Substitutions in a nanobody against a NADAR family protein

This site on a NADAR family protein poses a mixed chemical problem. Its largely helical surface sets methionine, leucine and phenylalanine beside glutamate, arginine and lysine, so a binder has to cover greasy side chains while leaving charged ones with a partner or access to water. All structures and outcomes here come from computation, with nothing measured at the bench.

Target sequence: MQNAKVIDFFDGEWKYLSNFYGGPIIYNCLKYGTVEAAFQAQKTLLKNVQFEFTLMTAPQAKRAGRKVLLRRDWNEVKDKIMEDLVRLKFQIPKYREVLLSTGDAELVEGNWWKDTYWGVCAGIGHNKLGKILMKIRSELRRS

Starting nanobody: QVQLQESGGGLVQPGGSLRLSCAASGTTISSLPMGWYRQAPGKERELVASIFISGITIYAESVEGRFTISRDNVKNTLYLQMNSLKPEDTAMYYCRDLLTDSWGQGTQVTVSS

This is the structural model for those sequences.
């Protein structure tokens, strides 16, 4: 029995699996450069603040997102929002092809910055982004 | 039409300070996301600092803690306070209206011993 293939870092040929690469993402009538920028913008319900994230690179958006006054329901909605944004990204043919090319591999967002919610650091984490990616990969195959 | 004019550059020794100003006309800077960029010889323009309508500020890692972006809405002027200057801060500094992608003509900052 062959072991399942694992893609455990979203860099090199797999960089477009990362929220930091690929776009644009149009969400609720605003055009963001990346999933990261779109995601950080959703921490607020204020459209004028969300618009400012359309002007940011992914690293800028991540830093700015730490300064946003969080909407009260953020922890209740953040997983659904991430899934919706990632789904939008992978409807784009270029990125759809990259995601489908991963075959049946286990997708793990390995990282060095201690994100154990969306990814895995030092073997520890929930890997929610990887799980979202594998779910969407399955959806794309059935469509 | 938005017009932006930078001033306050000059020659300064390492460890010194300068305050750059960007006077705006044809717009109200408090209603715009604004930024400071710089370009050293042979390099591409890079973001130094930005200030958004919401008051969110973003700094390049190389300047964080040393530079402060601010604005004076009465004077309709954007500022960059630059402290603890280093030779690697030598560049032409530009202000930018991030919404309309308008740029000033730049002011030279030179840090040398």
């Amino acid at each position: 029995m062959q072991n399942a293939k694992v893609i455990d870092f979203f860099d090199g040929e797999w960089k477009y699996l990362s929220n930091f690469y690929g776009g644009p993402i149009i969400y609720n009538c605003l055009k963001y450069g990346t999933v990261e920028a779109a995601f950080q913008a959703q921490k607020t319900l204020l459209k004028n603040v969300q618009f400012e994230f359309t002007l940011m690179t992914a690293p800028q958006a991540k830093r700015a997102g730490r300064k946003v006054l969080l909407r009260r329901d953020w922890n209740e909605v953040k997983d659904k929002i991430m899934e919706d944004l990632v789904r939008l990204k992978f409807q784009i043919p270029k990125y759809r092809e990259v995601l489908l090319s991963t075959g049946d591999a286990e997708l793990v967002e390995g990282n060095w910055w201690k994100d154990t919610y969306w990814g895995v650091c030092a073997g520890i984490g929930h890997n929610k982004l990887g799980k979202i990616l594998m779910k969407i990969r399955s959806e794309l195959r059935r469509s | 039409q938005v017009q932006l004019q930078e001033s306050g550059g000059g020659l300064v020794q390492p460890g010194g300070s300068l305050r750059l100003s960007c006077a705006a006309s044809g717009t109200t800077i408090s209603s715009l996301p604004m930024g400071w960029y710089r370009q050293a010889p042979g390099k591409e323009r890079e973001l130094v600092a930005s200030i958004f309508i919401s008051g969110i500020t973003i700094y390049a890692e190389s300047v964080e803690g040393r530079f402060t972006i601010s604005r004076d809405n009465v004077k309709n002027t954007l500022y960059l306070q630059m402290n603890s200057l280093k030779p690697e801060d030598t560049a032409m500094y530009y202000c930018r209206d991030l919404l309309t992608d308008s740029w000033g003509q730049g002011t030279q900052v030179t840090v040398s011993s």

Residues are numbered sequentially along each chain, not by an antibody scheme. At the start, the binder's CDR2 makes most of the contacts, reaching target Glu52, Met56, Gln60, Arg63, Ala64 and Lys67. Around it, binder Pro33, Leu47 and Leu99 meet target Leu55, Gln60 and Phe51, respectively, and binder Glu64 forms a salt bridge with target Arg63. Each mutant is built on and compared with the baseline, the best design so far.

1. Arginine in place of Phe52, in the binder's CDR2, is expected to reduce affinity. The phenyl ring lies against target Glu52 and Met56, whereas the mutant has no reliable predicted binding mode. Arginine could in principle pair with the glutamate, but that apparently does not make up for losing the ring. The starting design remains the baseline.

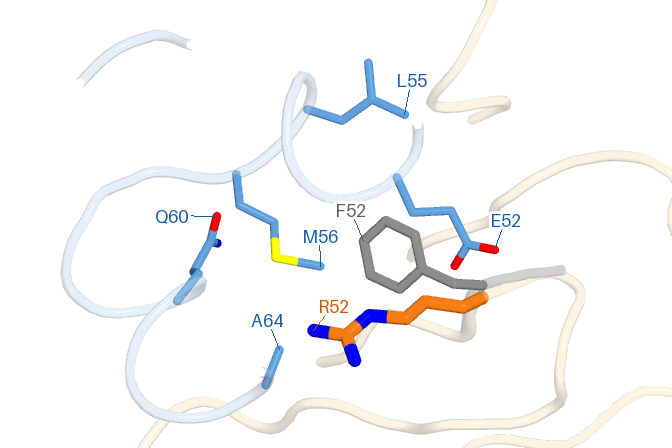
Arginine in place of Phe52, overlaid on the earlier pose, with the old side chain gray, the new one orange and target residues, including Glu52 and Met56, blue. Dashes in these pictures mark polar contacts in a single prediction; the description keeps to bonds found in a majority of the models.

2. Arginine in place of Ser31 in CDR1, together with tyrosine in place of Phe52, is expected to enhance affinity greatly. Binder residue 31 makes no persistent target contact before or after, and tyrosine meets target Glu52 and Met56 as phenylalanine does. The hydroxyl may suit a partly polar surface, or the arginine may act indirectly, but their contributions cannot be separated. Both enter the new baseline.

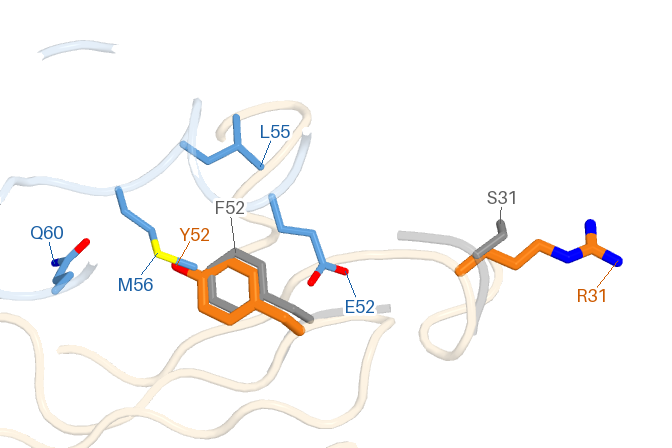
Tyrosine in place of Phe52 and arginine in place of Ser31, with target Glu52, Leu55, Met56 and Gln60.

3. With lysine in place of Ser54 in CDR2, expected affinity falls sharply. Serine hydrogen-bonds to target Glu52 through both backbone and side chain, while the mutant cannot be placed with confidence and is dropped. A short hydroxyl probably fits a geometry that a long amine cannot, despite its complementary charge.

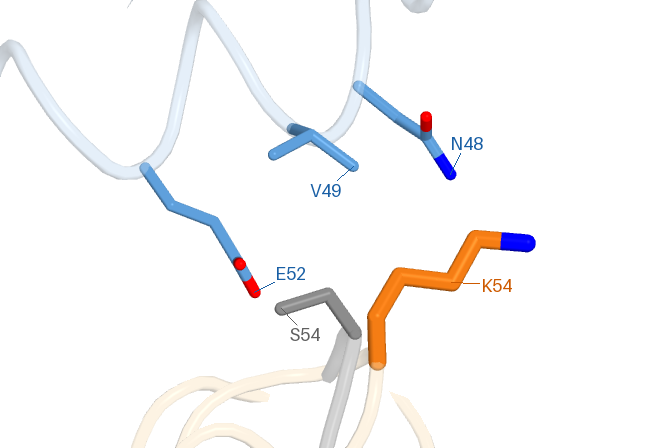
Lysine in place of Ser54, near target Asn48, Val49 and Glu52.

4. Leucine in place of Ile58 in CDR2 leaves predicted affinity about the same. Leucine keeps the contacts with target Gln60, Arg63 and Ala64 but loses Met56, and the backbone hydrogen bond between binder Tyr59 and target Arg63 also goes. The patch seems to tolerate a differently branched hydrocarbon of equal size. The baseline retains isoleucine.

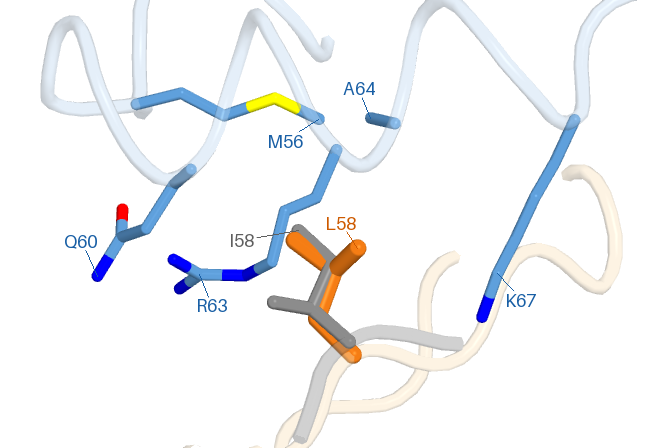
Leucine in place of Ile58, with target Met56, Gln60, Arg63 and Ala64.

5. Valine in place of Tyr52 is expected to reduce affinity substantially. The ring's contacts with target Glu52 and Met56 give way to an uncertain pose. Valine is hydrophobic but probably too short to span that surface, so tyrosine stays.

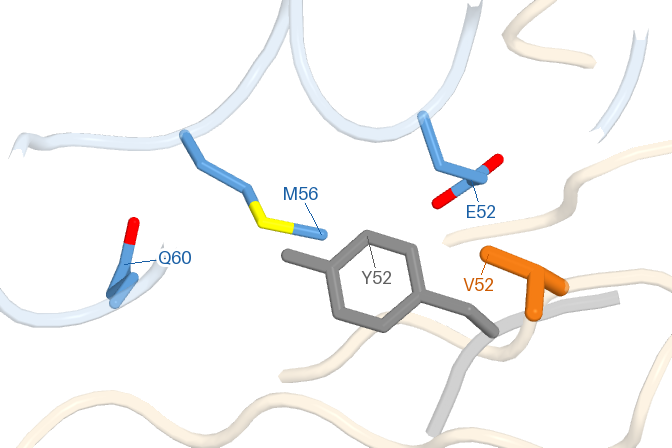
Valine in place of Tyr52, beside target Glu52, Met56 and Gln60.

6. Glutamate in place of Tyr52 brings a large predicted loss of affinity. No dependable complex emerges, and the baseline stands. In the old pose, the substitution would remove the ring from target Met56 and put a carboxylate near target Glu52, where repulsion is a likely added cost.

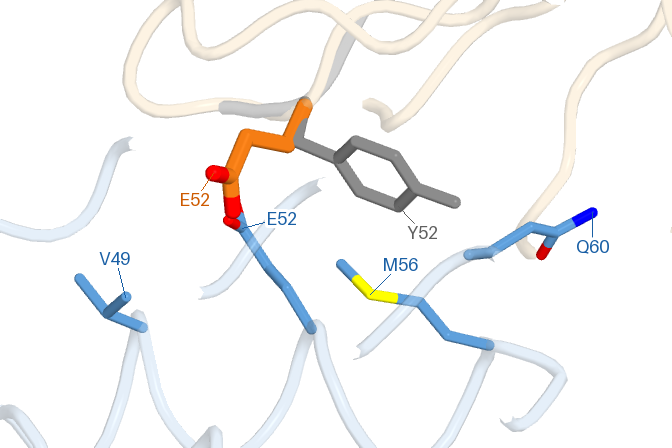
Glutamate in place of Tyr52, overlaid on the earlier pose, with target Glu52, Met56 and Gln60.

7. Leucine in place of Pro33 in CDR1, combined with phenylalanine in place of Tyr59 in CDR2, is expected to reduce affinity severely. In the baseline, the proline touches target Leu55 and the tyrosine has a backbone hydrogen bond to target Arg63; the mutant's placement is unresolved. Leucine might crowd the interface, or the lost hydroxyl might matter within the nanobody. Neither substitution can be blamed alone, and neither is kept.

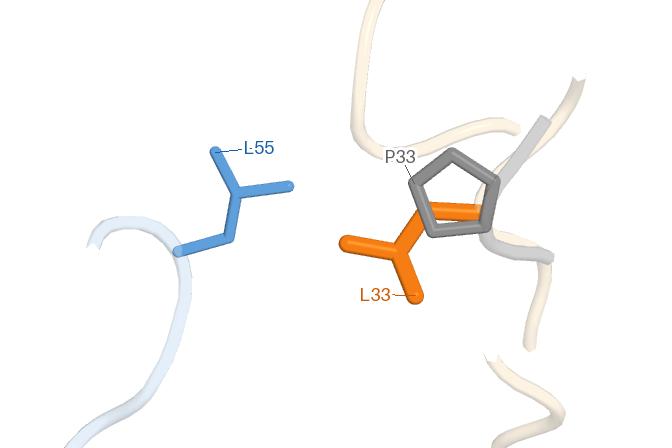
Leucine in place of Pro33, overlaid on the earlier pose, with target Leu55.

8. For histidine in place of Ile58, the prediction is much lower affinity. Isoleucine rests against target Met56, Gln60, Arg63 and Ala64, but histidine yields no trustworthy arrangement and is discarded. Since leucine is tolerated, the flat, polar ring seems a poor substitute for aliphatic packing.

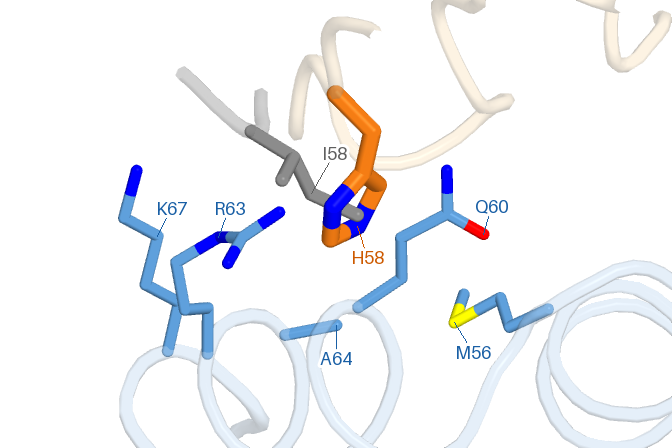
Histidine in place of Ile58, among target Met56, Gln60, Arg63 and Ala64.

9. Arginine in place of Ile58 is also expected to reduce affinity greatly. The same packing is at stake, and again the binder's position becomes uncertain. A long cation presumably fits poorly over target Met56 and Ala64 and may be repelled by target Arg63 and Lys67. Isoleucine stays.

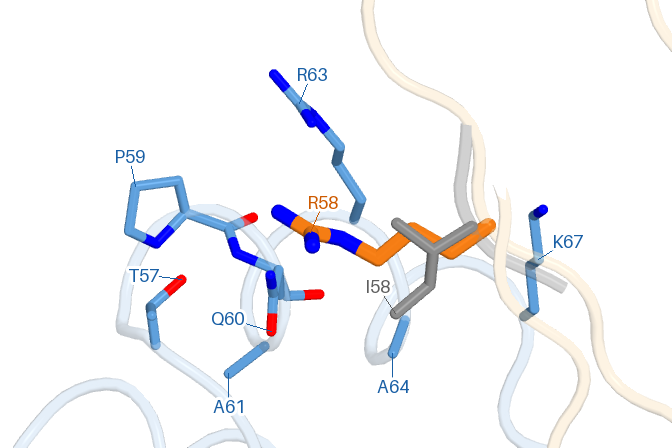
Arginine in place of Ile58, overlaid on the earlier pose, with target Gln60, Arg63, Ala64 and Lys67.

10. With glutamine in place of Tyr52, predicted affinity drops steeply. No well-defined contacts replace those with target Glu52 and Met56, and the mutant is set aside. Glutamine is neutral, which suggests that charge alone does not account for the earlier glutamate result.

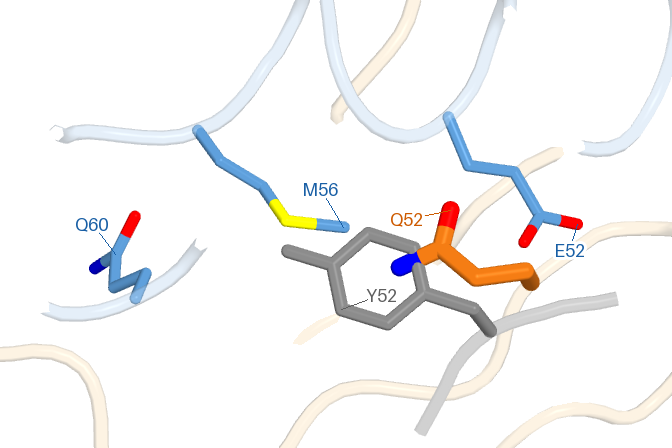
Glutamine in place of Tyr52, with target Glu52, Met56 and Gln60.

11. Lysine in place of Tyr52 is expected to reduce affinity by a wide margin. A salt bridge to target Glu52 is conceivable, yet no convincing pose appears. As with arginine, a flexible cation seems unable to replace a ring lying across target Glu52 and Met56. The baseline is unchanged.

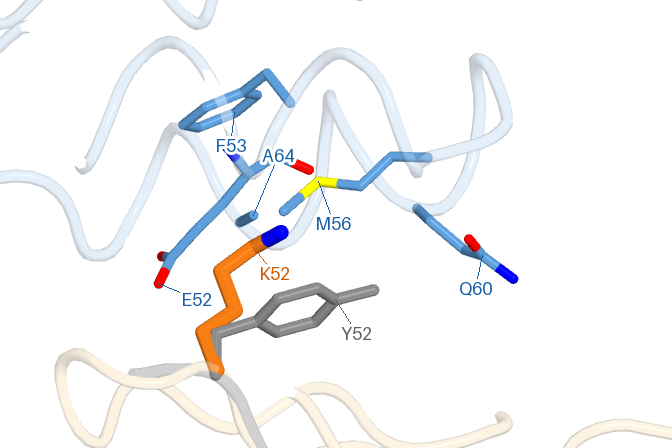
Lysine in place of Tyr52, overlaid on the earlier pose, with target Glu52, Phe53 and Met56.

12. Leucine in place of Ile56 in CDR2 makes essentially no difference to expected affinity. The side chain gives up target Ala64 and touches target Phe53 and Lys67 instead. This looks like an even exchange of nonpolar contact, and it is not carried forward.

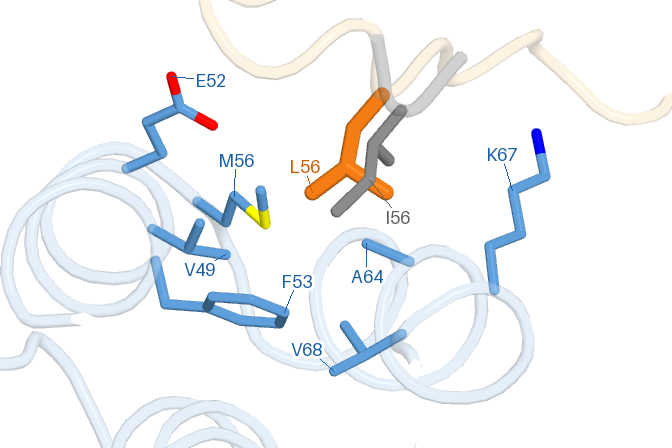
Leucine in place of Ile56, with target Phe53, Met56, Ala64 and Lys67.

13. Histidine in place of Tyr52 carries a large expected reduction in affinity. Although it is aromatic, no reliable packing against target Glu52 and Met56 is recovered. Its smaller, more polar ring apparently cannot do the job of a six-membered carbon ring, and tyrosine is retained.

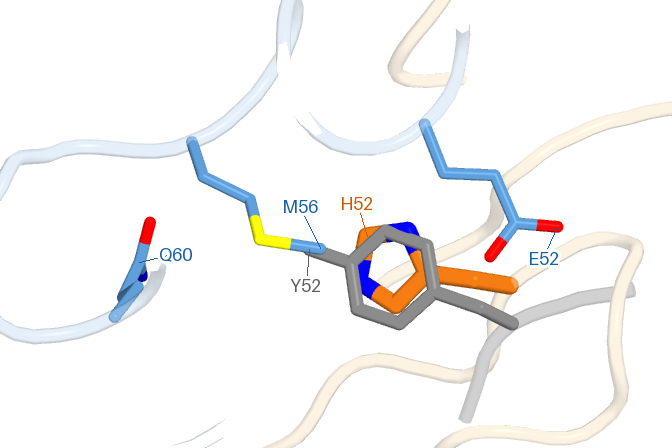
Histidine in place of Tyr52, near target Glu52, Met56 and Gln60.

14. Valine in place of Ile53 in CDR2 is expected to enhance affinity, and this mutant becomes the baseline. The backbone hydrogen bond to target Glu52 persists, while that between binder Tyr59 and target Arg63 disappears. These contacts do not explain the gain; perhaps the smaller side chain lets the loop settle more comfortably.

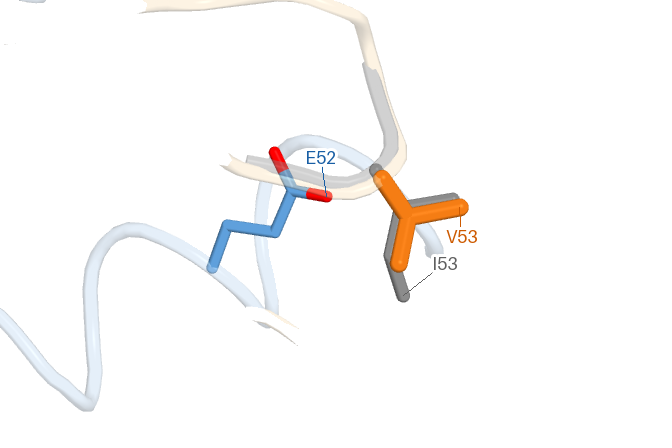
Valine in place of Ile53, beside target Glu52.

15. Tyrosine in place of Val53 lowers expected affinity, so valine stays. The backbone hydrogen bond to target Glu52 survives, leaving no obvious cause among the contacts. The order of valine, then isoleucine, then tyrosine suggests that bulk is a burden here.

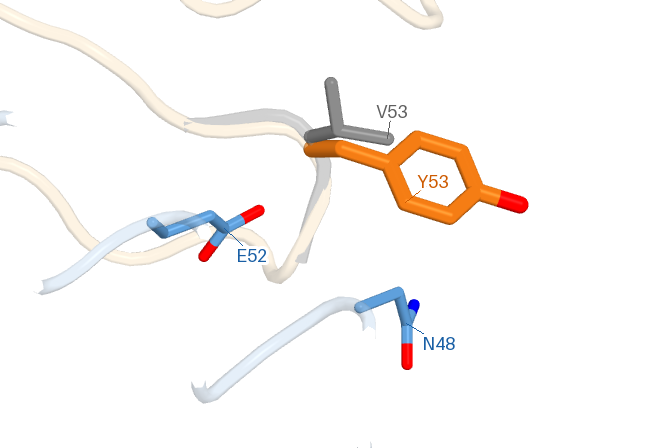
Tyrosine in place of Val53, with target Asn48 and Glu52.

16. Leucine in place of Ile56, now in the binder carrying Val53, leaves predicted affinity roughly level. Once more it trades target Ala64 for target Phe53 and Lys67, which supports the idea that either isomer serves. The baseline keeps isoleucine.

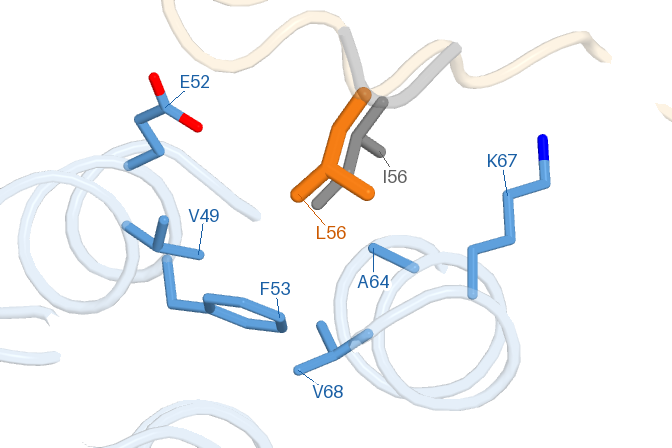
Leucine in place of Ile56, near target Phe53, Ala64, Lys67 and Val68.

17. Asparagine in place of Pro33 is expected to enhance affinity and is adopted. Like proline, it lies against target Leu55, while binder Ile56 loses its contact with target Ala64. The contacts offer no clear reason for the improvement. Asparagine frees the backbone from proline's ring and adds hydrogen-bonding groups, which may help CDR1 take a suitable shape.

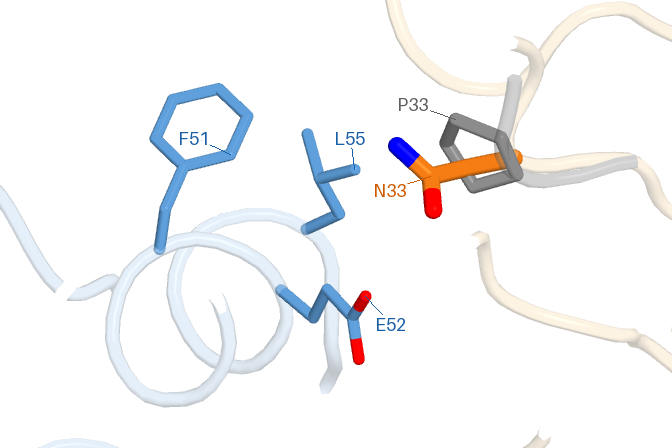
Asparagine in place of Pro33, with target Phe51, Glu52 and Leu55.

The best design overall carries Arg31, Asn33, Tyr52 and Val53. Its interface is predicted with confidence, and its expected affinity is far above that of the starting nanobody.

Final sequence: QVQLQESGGGLVQPGGSLRLSCAASGTTISRLNMGWYRQAPGKERELVASIYVSGITIYAESVEGRFTISRDNVKNTLYLQMNSLKPEDTAMYYCRDLLTDSWGQGTQVTVSS

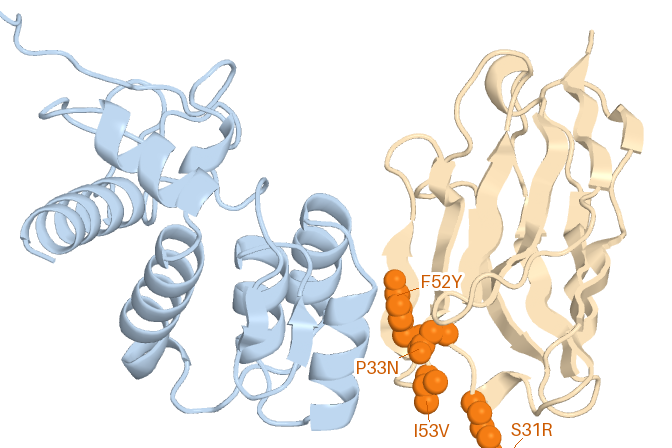
The final complex, with the target pale blue, the binder pale orange and side chains that differ from the start as orange spheres.

The predictions favor a binder whose CDR2 covers the nonpolar surface and meets the charged residues with neutral hydrogen-bonding groups. Binder position 52 wants a large aromatic ring, with tyrosine finally lying across target Glu52, Leu55 and Met56. Binder position 58 wants isoleucine or leucine against target Gln60 and Ala64, and either also serves at binder position 56. A compact Val53 and a small, polar Ser54 on the binder hold target Glu52 by hydrogen bonds, as binder Thr57 holds target Lys67.

At the periphery, asparagine is favored over proline at binder position 33, next to target Leu55. Binder Leu47 and Leu99 cover target Gln60 and Phe51, though they, like Thr57, are never varied. The starting polar links to target Arg63 appear dispensable, since the final design lacks them. On the binder, the predictions argue against small, flexible polar or charged residues and histidine at 52, histidine or arginine at 58, a bulky ring at 53, and lysine at 54, however inviting the target's nearby glutamate looks.